User: How does this 75-residue minibinder sit on its target, a DUF3617 family protein from Alphaproteobacteria?

Starting design: QSESGLSEEERQLRAARYEFEFQYEQLLKSDLDDEEKQKQFRTIFELFSKKLTSPEAYRRFFDLFQQYLRRLEAD

Target: MRAIACMFPLLFATACGGGEAEVNEAAPVATTIVAGQWELASEVTDFRSVDQGQPTIDTPVGTRSTGAACVGADTRPPTAFFAGEGYACEYGAYYVRNGRINVTLACTREGLSGSIPISAEGRITADGVEFTRTIRTVLVGDGDVEISANVTGRRTGDCAPEANDSEDNAAAPAG

Computed backbone of the complex, before any changes:
Amino acid sequence: MRAIACMFPLLFATACGGGEAEVNEAAPVATTIVAGQWELASEVTDFRSVDQGQPTIDTPVGTRSTGAACVGADTRPPTAFFAGEGYACEYGAYYVRNGRINVTLACTREGLSGSIPISAEGRITADGVEFTRTIRTVLVGDGDVEISANVTGRRTGDCAPEANDSEDNAAAPAG
Amino acid sequence: QSESGLSEEERQLRAARYEFEFQYEQLLKSDLDDEEKQKQFRTIFELFSKKLTSPEAYRRFFDLFQQYLRRLEAD
């Protein structure tokens, strides 16, 4: 009769101990976005006008683009990593850990007045990253759109050192 | 169309409202835990409150933020 109660507590204790050992023993797949040079590719999977205006932004389904970003050690990626090219962005919510990506950005675009919120949701994979980029514009005097794209990214090596050429420093005025 | 008739203050507040609606939808769809969702939503409030230029717009935005935060806590 009391064997049932003893089995119940032992099962809880065993489950707590056993589950964590396997995770610790596996070689850690990158749980954050590793520093280095990255190449990204996107494809628009959904594009819709969300008001009666004619939008200047026009990226129909199937539109593909590529990008590149240098990710520094112990810093967030450049915002173009998530937002793509053509936006000036500031990070909002930022969760990139445990193999998960949940990021939001507050963006603007040259030539457009208003707000361009962008989100990225996805995962860090053995081969790099996969995420969905969602854009929903809030523009003044232009048509609003909602755009979704699938994005994949891959680390290709170390960042190029050309941004810090010693010759440029020597040519710096007086300094 | 209605944006062409709005003051700058009202345009700013409208944009902030749409941002919270967008963020609320993304957070509900995510598999983040409730504590992380609330933390991220508060971070978004701080970001967009800095863009408001009047105390009245800030107060209205804060009221809106509290309304959405309460709904997020209930989910």

Advisor: Two helices and their connecting loop lie across the target's strands. On helix 1, binder F22 nestles among target P117, I118, S119, T134 and R136. The loop reaches target R100 and N102, while helix 2 covers target E90, A93, Y95 and A106. All structures and binding outcomes here are computational estimates, and none has been measured.

User: Each trial makes replacements in the best binder so far, the parent. What does E19W+E36V do?

Advisor: Binder E19 on helix 1 rests against target P117, and E36 on helix 2 against target Y95. The pair scores below the parent. The variant cannot be placed reliably, so contacts offer no explanation, though tryptophan may be too bulky here.

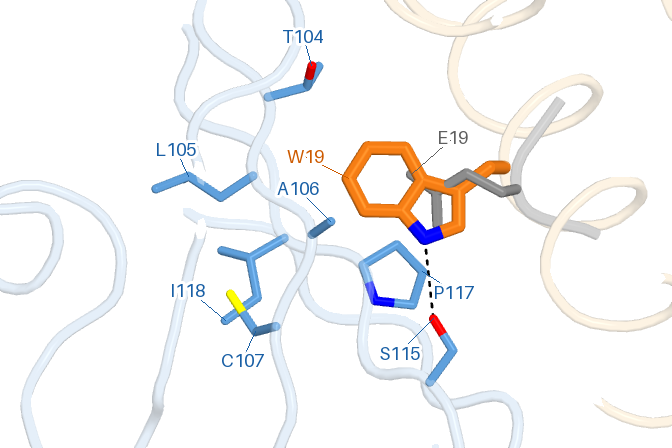
E19W near target S115, P117 and I118, with the old side chain gray, the new one orange and target residues blue. In every panel, a dashed line is a polar contact in that particular model; some don't hold up in repeat predictions, and the text doesn't count them.

User: What about D31L+Q40V?

Advisor: Binder D31, in the loop, forms a salt bridge with target R100, while Q40 on helix 2 touches target A93. These replacements are predicted to diminish binding greatly, and the binder's position becomes uncertain. Leucine cannot pair with arginine's charge, and valine suits helices poorly, so either could contribute.

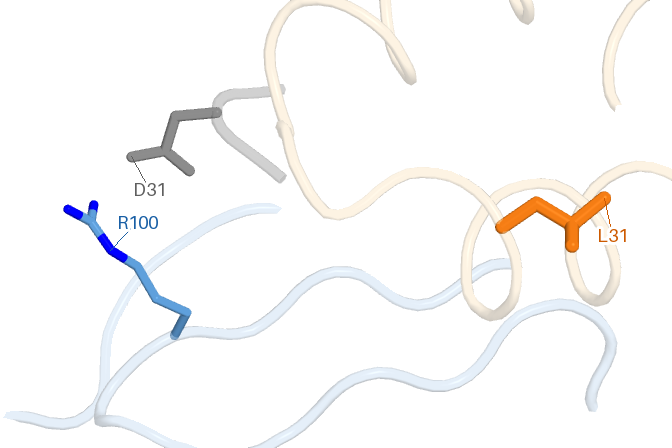
D31L beside target R100, with the variant overlaid on the parent's pose.

User: And E3F alone?

Advisor: Binder E3, in the N-terminal loop, has no lasting contact with the target. The variant scores about level with the parent and is not kept. Phenylalanine finds no steady partner either, which probably explains the indifference.

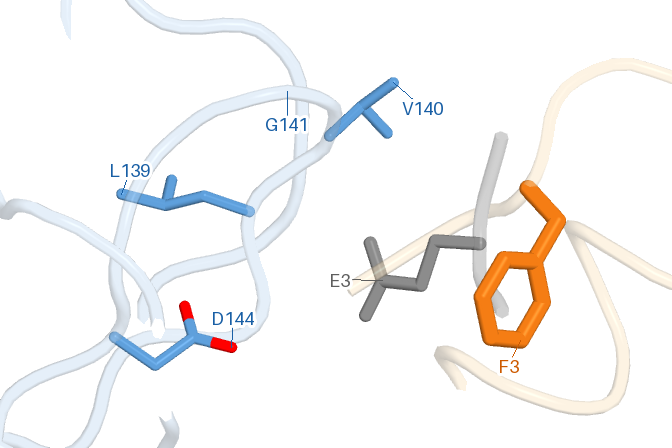
E3F with target L139, V140, G141 and D144.

User: How does E21D+F22Y fare?

Advisor: Both sit on binder helix 1, E21 without a steady partner and F22 in the patch around target P117 and T134. The result is far inferior by the score, with no dependable pose. Tyrosine's hydroxyl may be hard to bury there, or aspartate may weaken the helix.

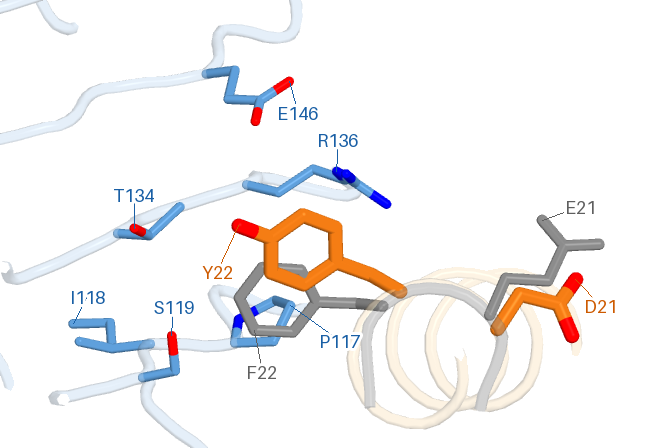
E21D+F22Y overlaid on the parent's pose, near target P117, S119, T134 and R136.

User: What happens with E3F+L47F?

Advisor: Binder E3 is unengaged, and L47 on helix 2 lies against target E90 and A106. The pair is predicted to boost binding and becomes the parent. F47 keeps both contacts and adds target G92, F3 meets target V138, and binder D31 gains a salt bridge to target R123. Since E3F alone changes little, L47F is the likelier contributor. Glycine leaves the strand's surface exposed, plausibly suiting a flat ring.

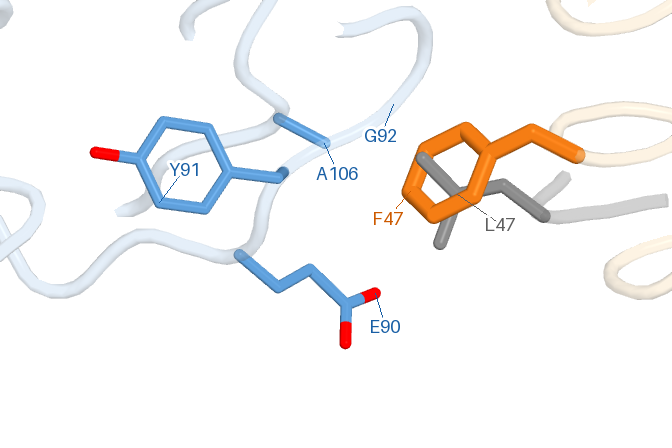
L47F with target E90, Y91, G92 and A106.

User: And Y18R+K39E?

Advisor: Binder Y18 on helix 1 leans on target V138, while K39 on helix 2 has no regular partner. This variant scores above the parent and replaces it. R18 retains V138 and forms a salt bridge with target D144, and E39 grazes target R97. Binder D31 trades its R123 bridge for a backbone hydrogen bond to target R100, and binder E36 hydrogen-bonds to target Y95. Both new charges complement nearby target charges, a plausible benefit, though neither is tested alone.

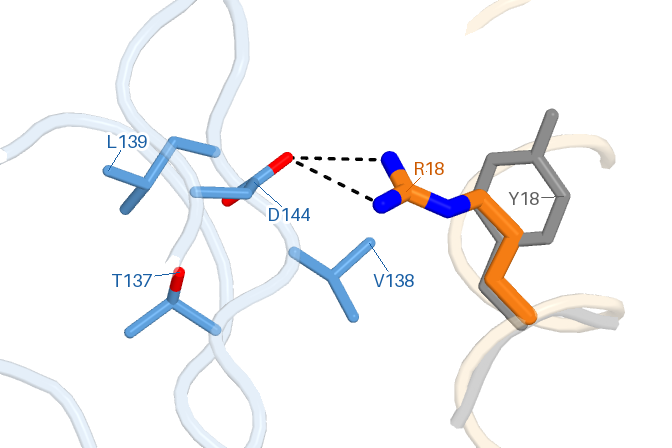
Y18R with target T137, V138, L139 and D144.

User: What does R18H+L32M do?

Advisor: Binder R18 engages target V138 and D144, and loop residue L32 sits against target Y95 and N102. The change is expected to reduce affinity. M32 keeps leucine's partners, whereas H18 holds V138 but loses the salt bridge. That points tentatively to histidine, which is shorter and mostly uncharged, although methionine's flexibility could also cost something.

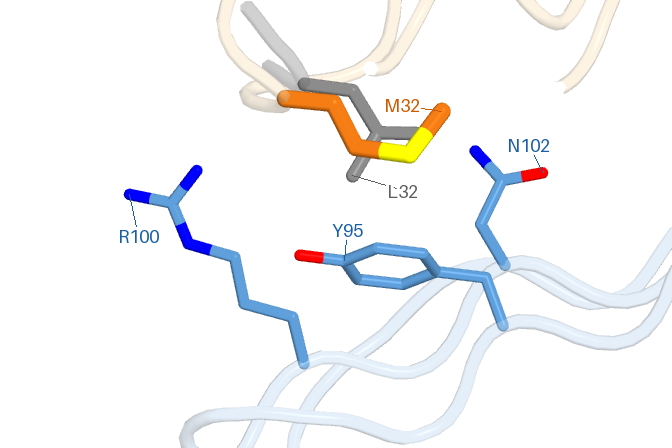
L32M with target Y95, R100 and N102.

User: How about E25D+D31T?

Advisor: Binder E25 on helix 1 pairs with target R136. D31 has its backbone bond to target R100 but lies near the similarly negative target E121. Predicted binding is essentially unchanged, so the parent stays. The shorter D25 loses its bridge, while T31 keeps the R100 bond and adds hydrogen bonds to E121. A loss and a gain may cancel, or both may be minor.

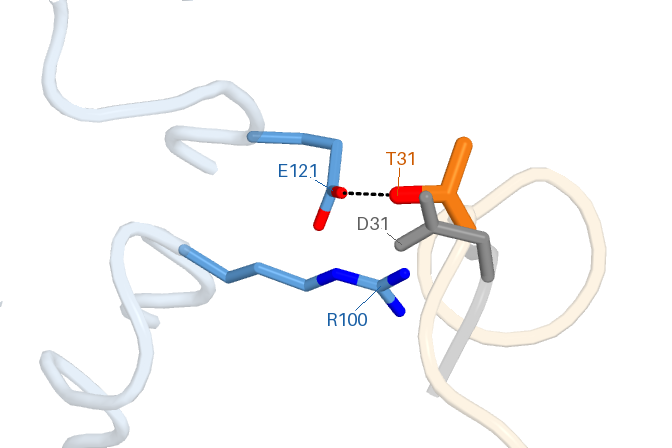
D31T with target R100 and E121.

User: And E19L+F22H?

Advisor: Binder E19 and F22 both touch target P117, with F22 reaching across to target T134 and R136. The variant scores far below the parent and has no trustworthy placement. Histidine is smaller and more polar than phenylalanine. Together with the tyrosine trial, this suggests that position 22 prefers a nonpolar ring, though both trials include a second replacement.

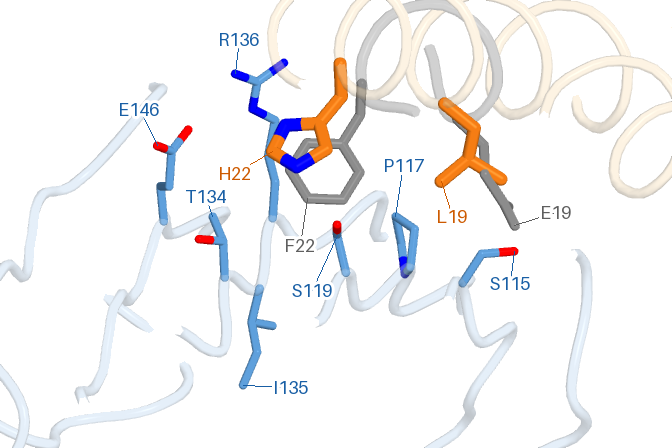
E19L+F22H overlaid on the parent's pose, near target S115, P117, T134 and R136.

User: What comes of S30D+D31H?

Advisor: In the binder loop, S30 brushes target N102 and E121, and D31 bonds to target R100. The pair is expected to reduce affinity sharply, and the pose is unresolved. Aspartate at 30 might repel E121, while histidine at 31 would remove a negative charge beside R100.

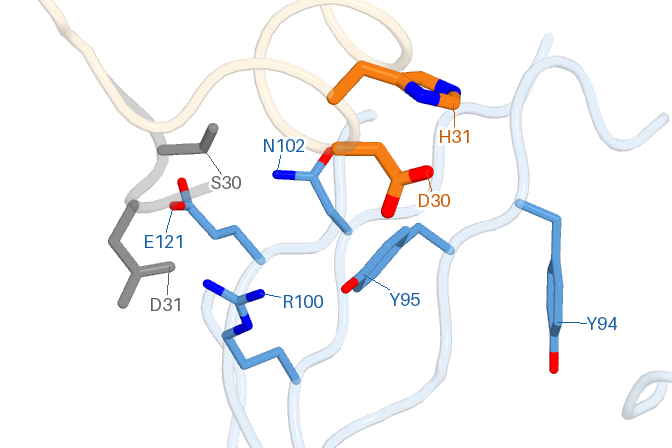
S30D+D31H overlaid on the parent's pose, near target R100, N102 and E121.

User: What about E19S+S30Y?

Advisor: Binder E19 contacts target P117, and S30 only skims target N102 and E121. This pair is superior by the score and is carried forward. S19 still touches P117, while Y30 lies against N102 and E121 and hydrogen-bonds to target S119. Binder R14 takes over the target D144 bridge from R18 and bonds to the backbone of target L139, and binder D31 settles against target R100. The benefit could come from tyrosine filling space, serine fitting more easily beside P117, or both.

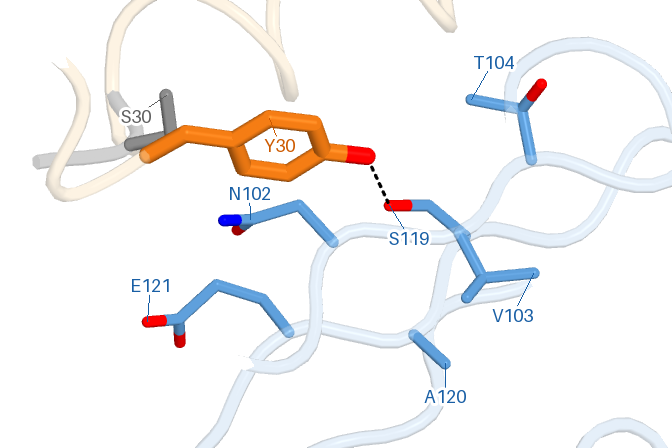
S30Y with target N102, S119 and E121.

User: How does Q40P+R42E do?

Advisor: On binder helix 2, Q40 lightly contacts target A93, Y95 and N102, while R42 has no stable partner. A large drop in binding is predicted. P40 retains only a faint touch on A93, E42 stays unengaged, and binder E36 stops resting on Y95. Proline lacks the backbone hydrogen that a helix needs, so it may distort this stretch.

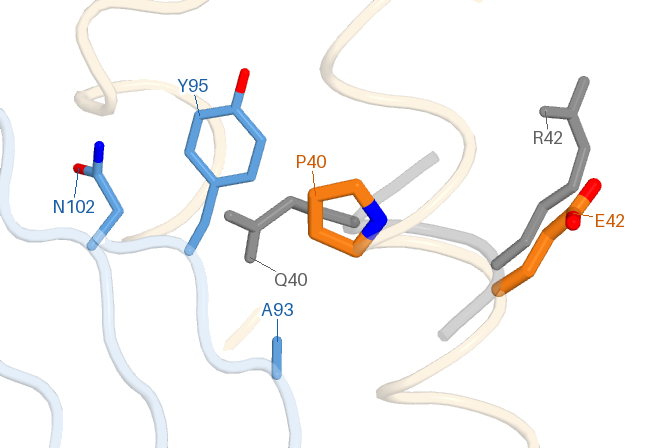
Q40P+R42E with target A93, Y95 and N102.

User: And D31K+Q40P?

Advisor: Binder D31 rests against and bonds to target R100, and Q40 skims target A93, Y95 and N102. The variant is greatly inferior by the score. It adopts a different pose, with P40 disengaged and K31 touching target V138, bonding to the backbone of L139 and pairing with D144. Lysine may be repelled by R100, compounding any helix distortion. New contacts need not help when they come at the expense of the original fit.

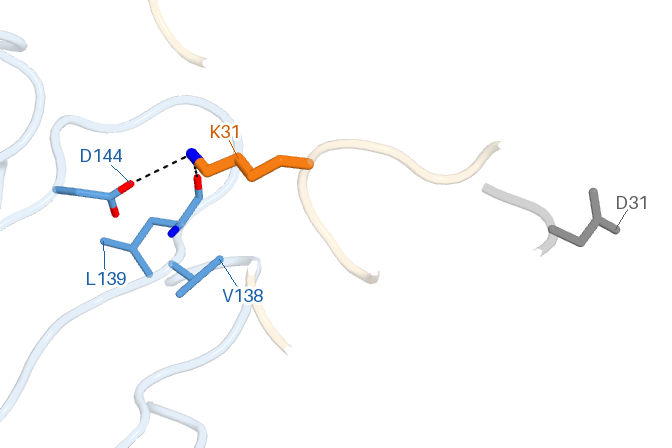
D31K near target V138, L139 and D144, with the parent overlaid on the variant's pose.

User: What does F48W do?

Advisor: Binder F48 on helix 2 sits against target A106. The replacement is expected to enhance affinity and joins the parent. W48 spans target A106 and P117, so the larger ring probably covers more nonpolar surface. Binder Q23 also gains contact with P117, and Q40 with target Y95. The gain comes despite binder R14 losing its D144 bridge, F22 its contact with target S119, and Y30 its hydrogen bond there.

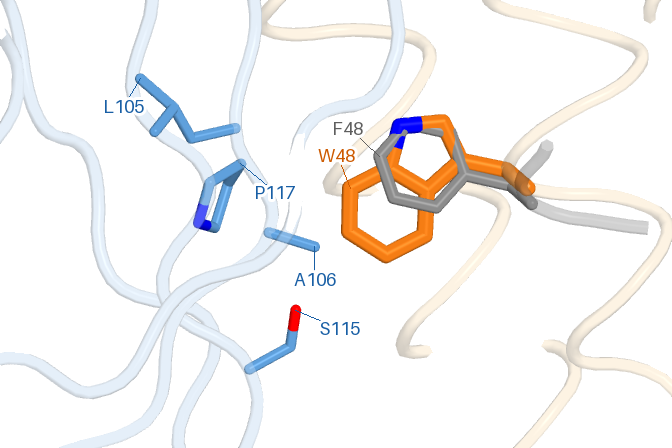
F48W with target L105, A106, S115 and P117.

User: And Q40P by itself?

Advisor: Binder Q40 now lies against target Y95 and N102. The variant scores below the parent. P40 gives up both and just grazes target A93, although binder R14 regains target D144 and L32 meets Y95. Proline alone therefore carries a cost, probably through lost contact and helix strain.

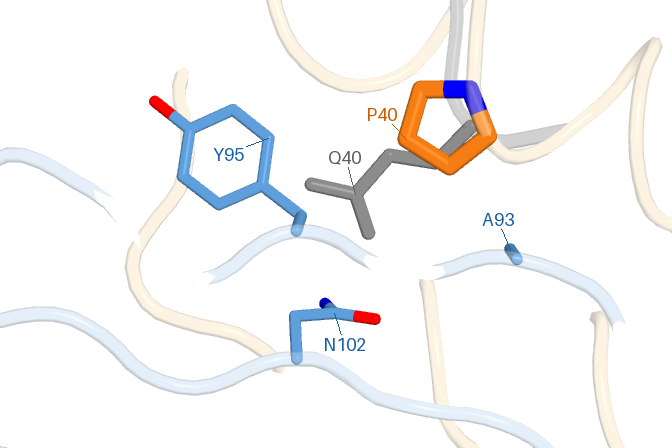
Q40P with target A93, Y95 and N102.

User: What about Y30S+R59Q?

Advisor: Binder Y30 rests on target E121, and R59 on helix 3 makes no sustained contact. The score hardly moves, and the parent is retained. S30 lightly touches target N102 and E121, and Q59 remains unengaged. Binder L32 picks up target Y95, and Q40 bonds to the backbone of N102. Tyrosine seems dispensable in this background, perhaps because those contacts compensate.

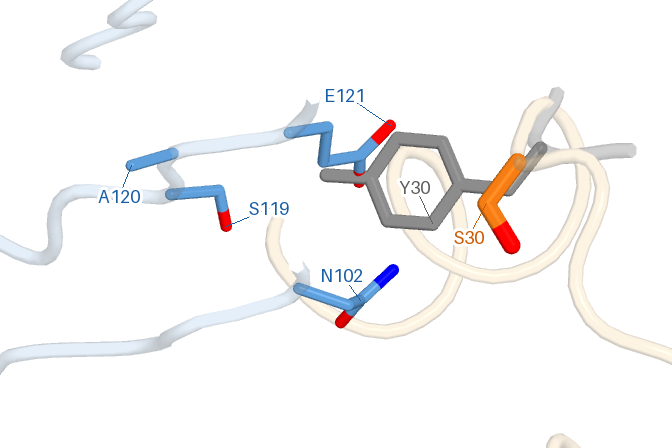
Y30S with target N102, S119, A120 and E121.

User: Which design is best overall?

Advisor: The one carrying E3F+Y18R+E19S+S30Y+K39E+L47F+F48W, which scores far above the start and has a confidently predicted interface.

Final design: QSFSGLSEEERQLRAARRSFEFQYEQLLKYDLDDEEKQEQFRTIFEFWSKKLTSPEAYRRFFDLFQQYLRRLEAD

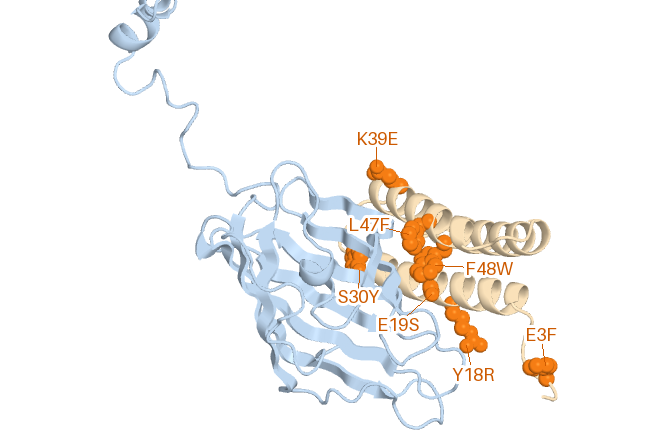
The whole final complex, with the target pale blue, the binder pale orange and side chains that differ from the start as orange spheres.

User: What does this target want from a binder?

Advisor: The predictions favor aromatic rings over its exposed strands: binder F22 in the patch around target P117 and T134, F47 over target G92 and A106, and W48 across A106 and P117. Of these, only W48's benefit is shown by a single replacement.

Around the rings, the favored design places polar side chains. Binder S19 hydrogen-bonds to target S115, Q23 to the backbone of target L105 and I118, and T43 to target Y95, while Q40 lies against Y95 and N102. Charges are complementary, with binder E25, E39 and K51 pairing with target R136, R97 and E90 respectively. Arginine also appears useful at binder position 18, against target V138, although its salt bridge does not persist.

The binder loop accepts serine or tyrosine at 30 and aspartate or threonine at 31. The predictions argue most directly against proline at 40, within helix 2. With less certainty, because the replacements come in pairs, they also disfavor polar rings at 22, bulky nonpolar residues at 19, an acid at 30, and leucine, histidine or lysine at 31.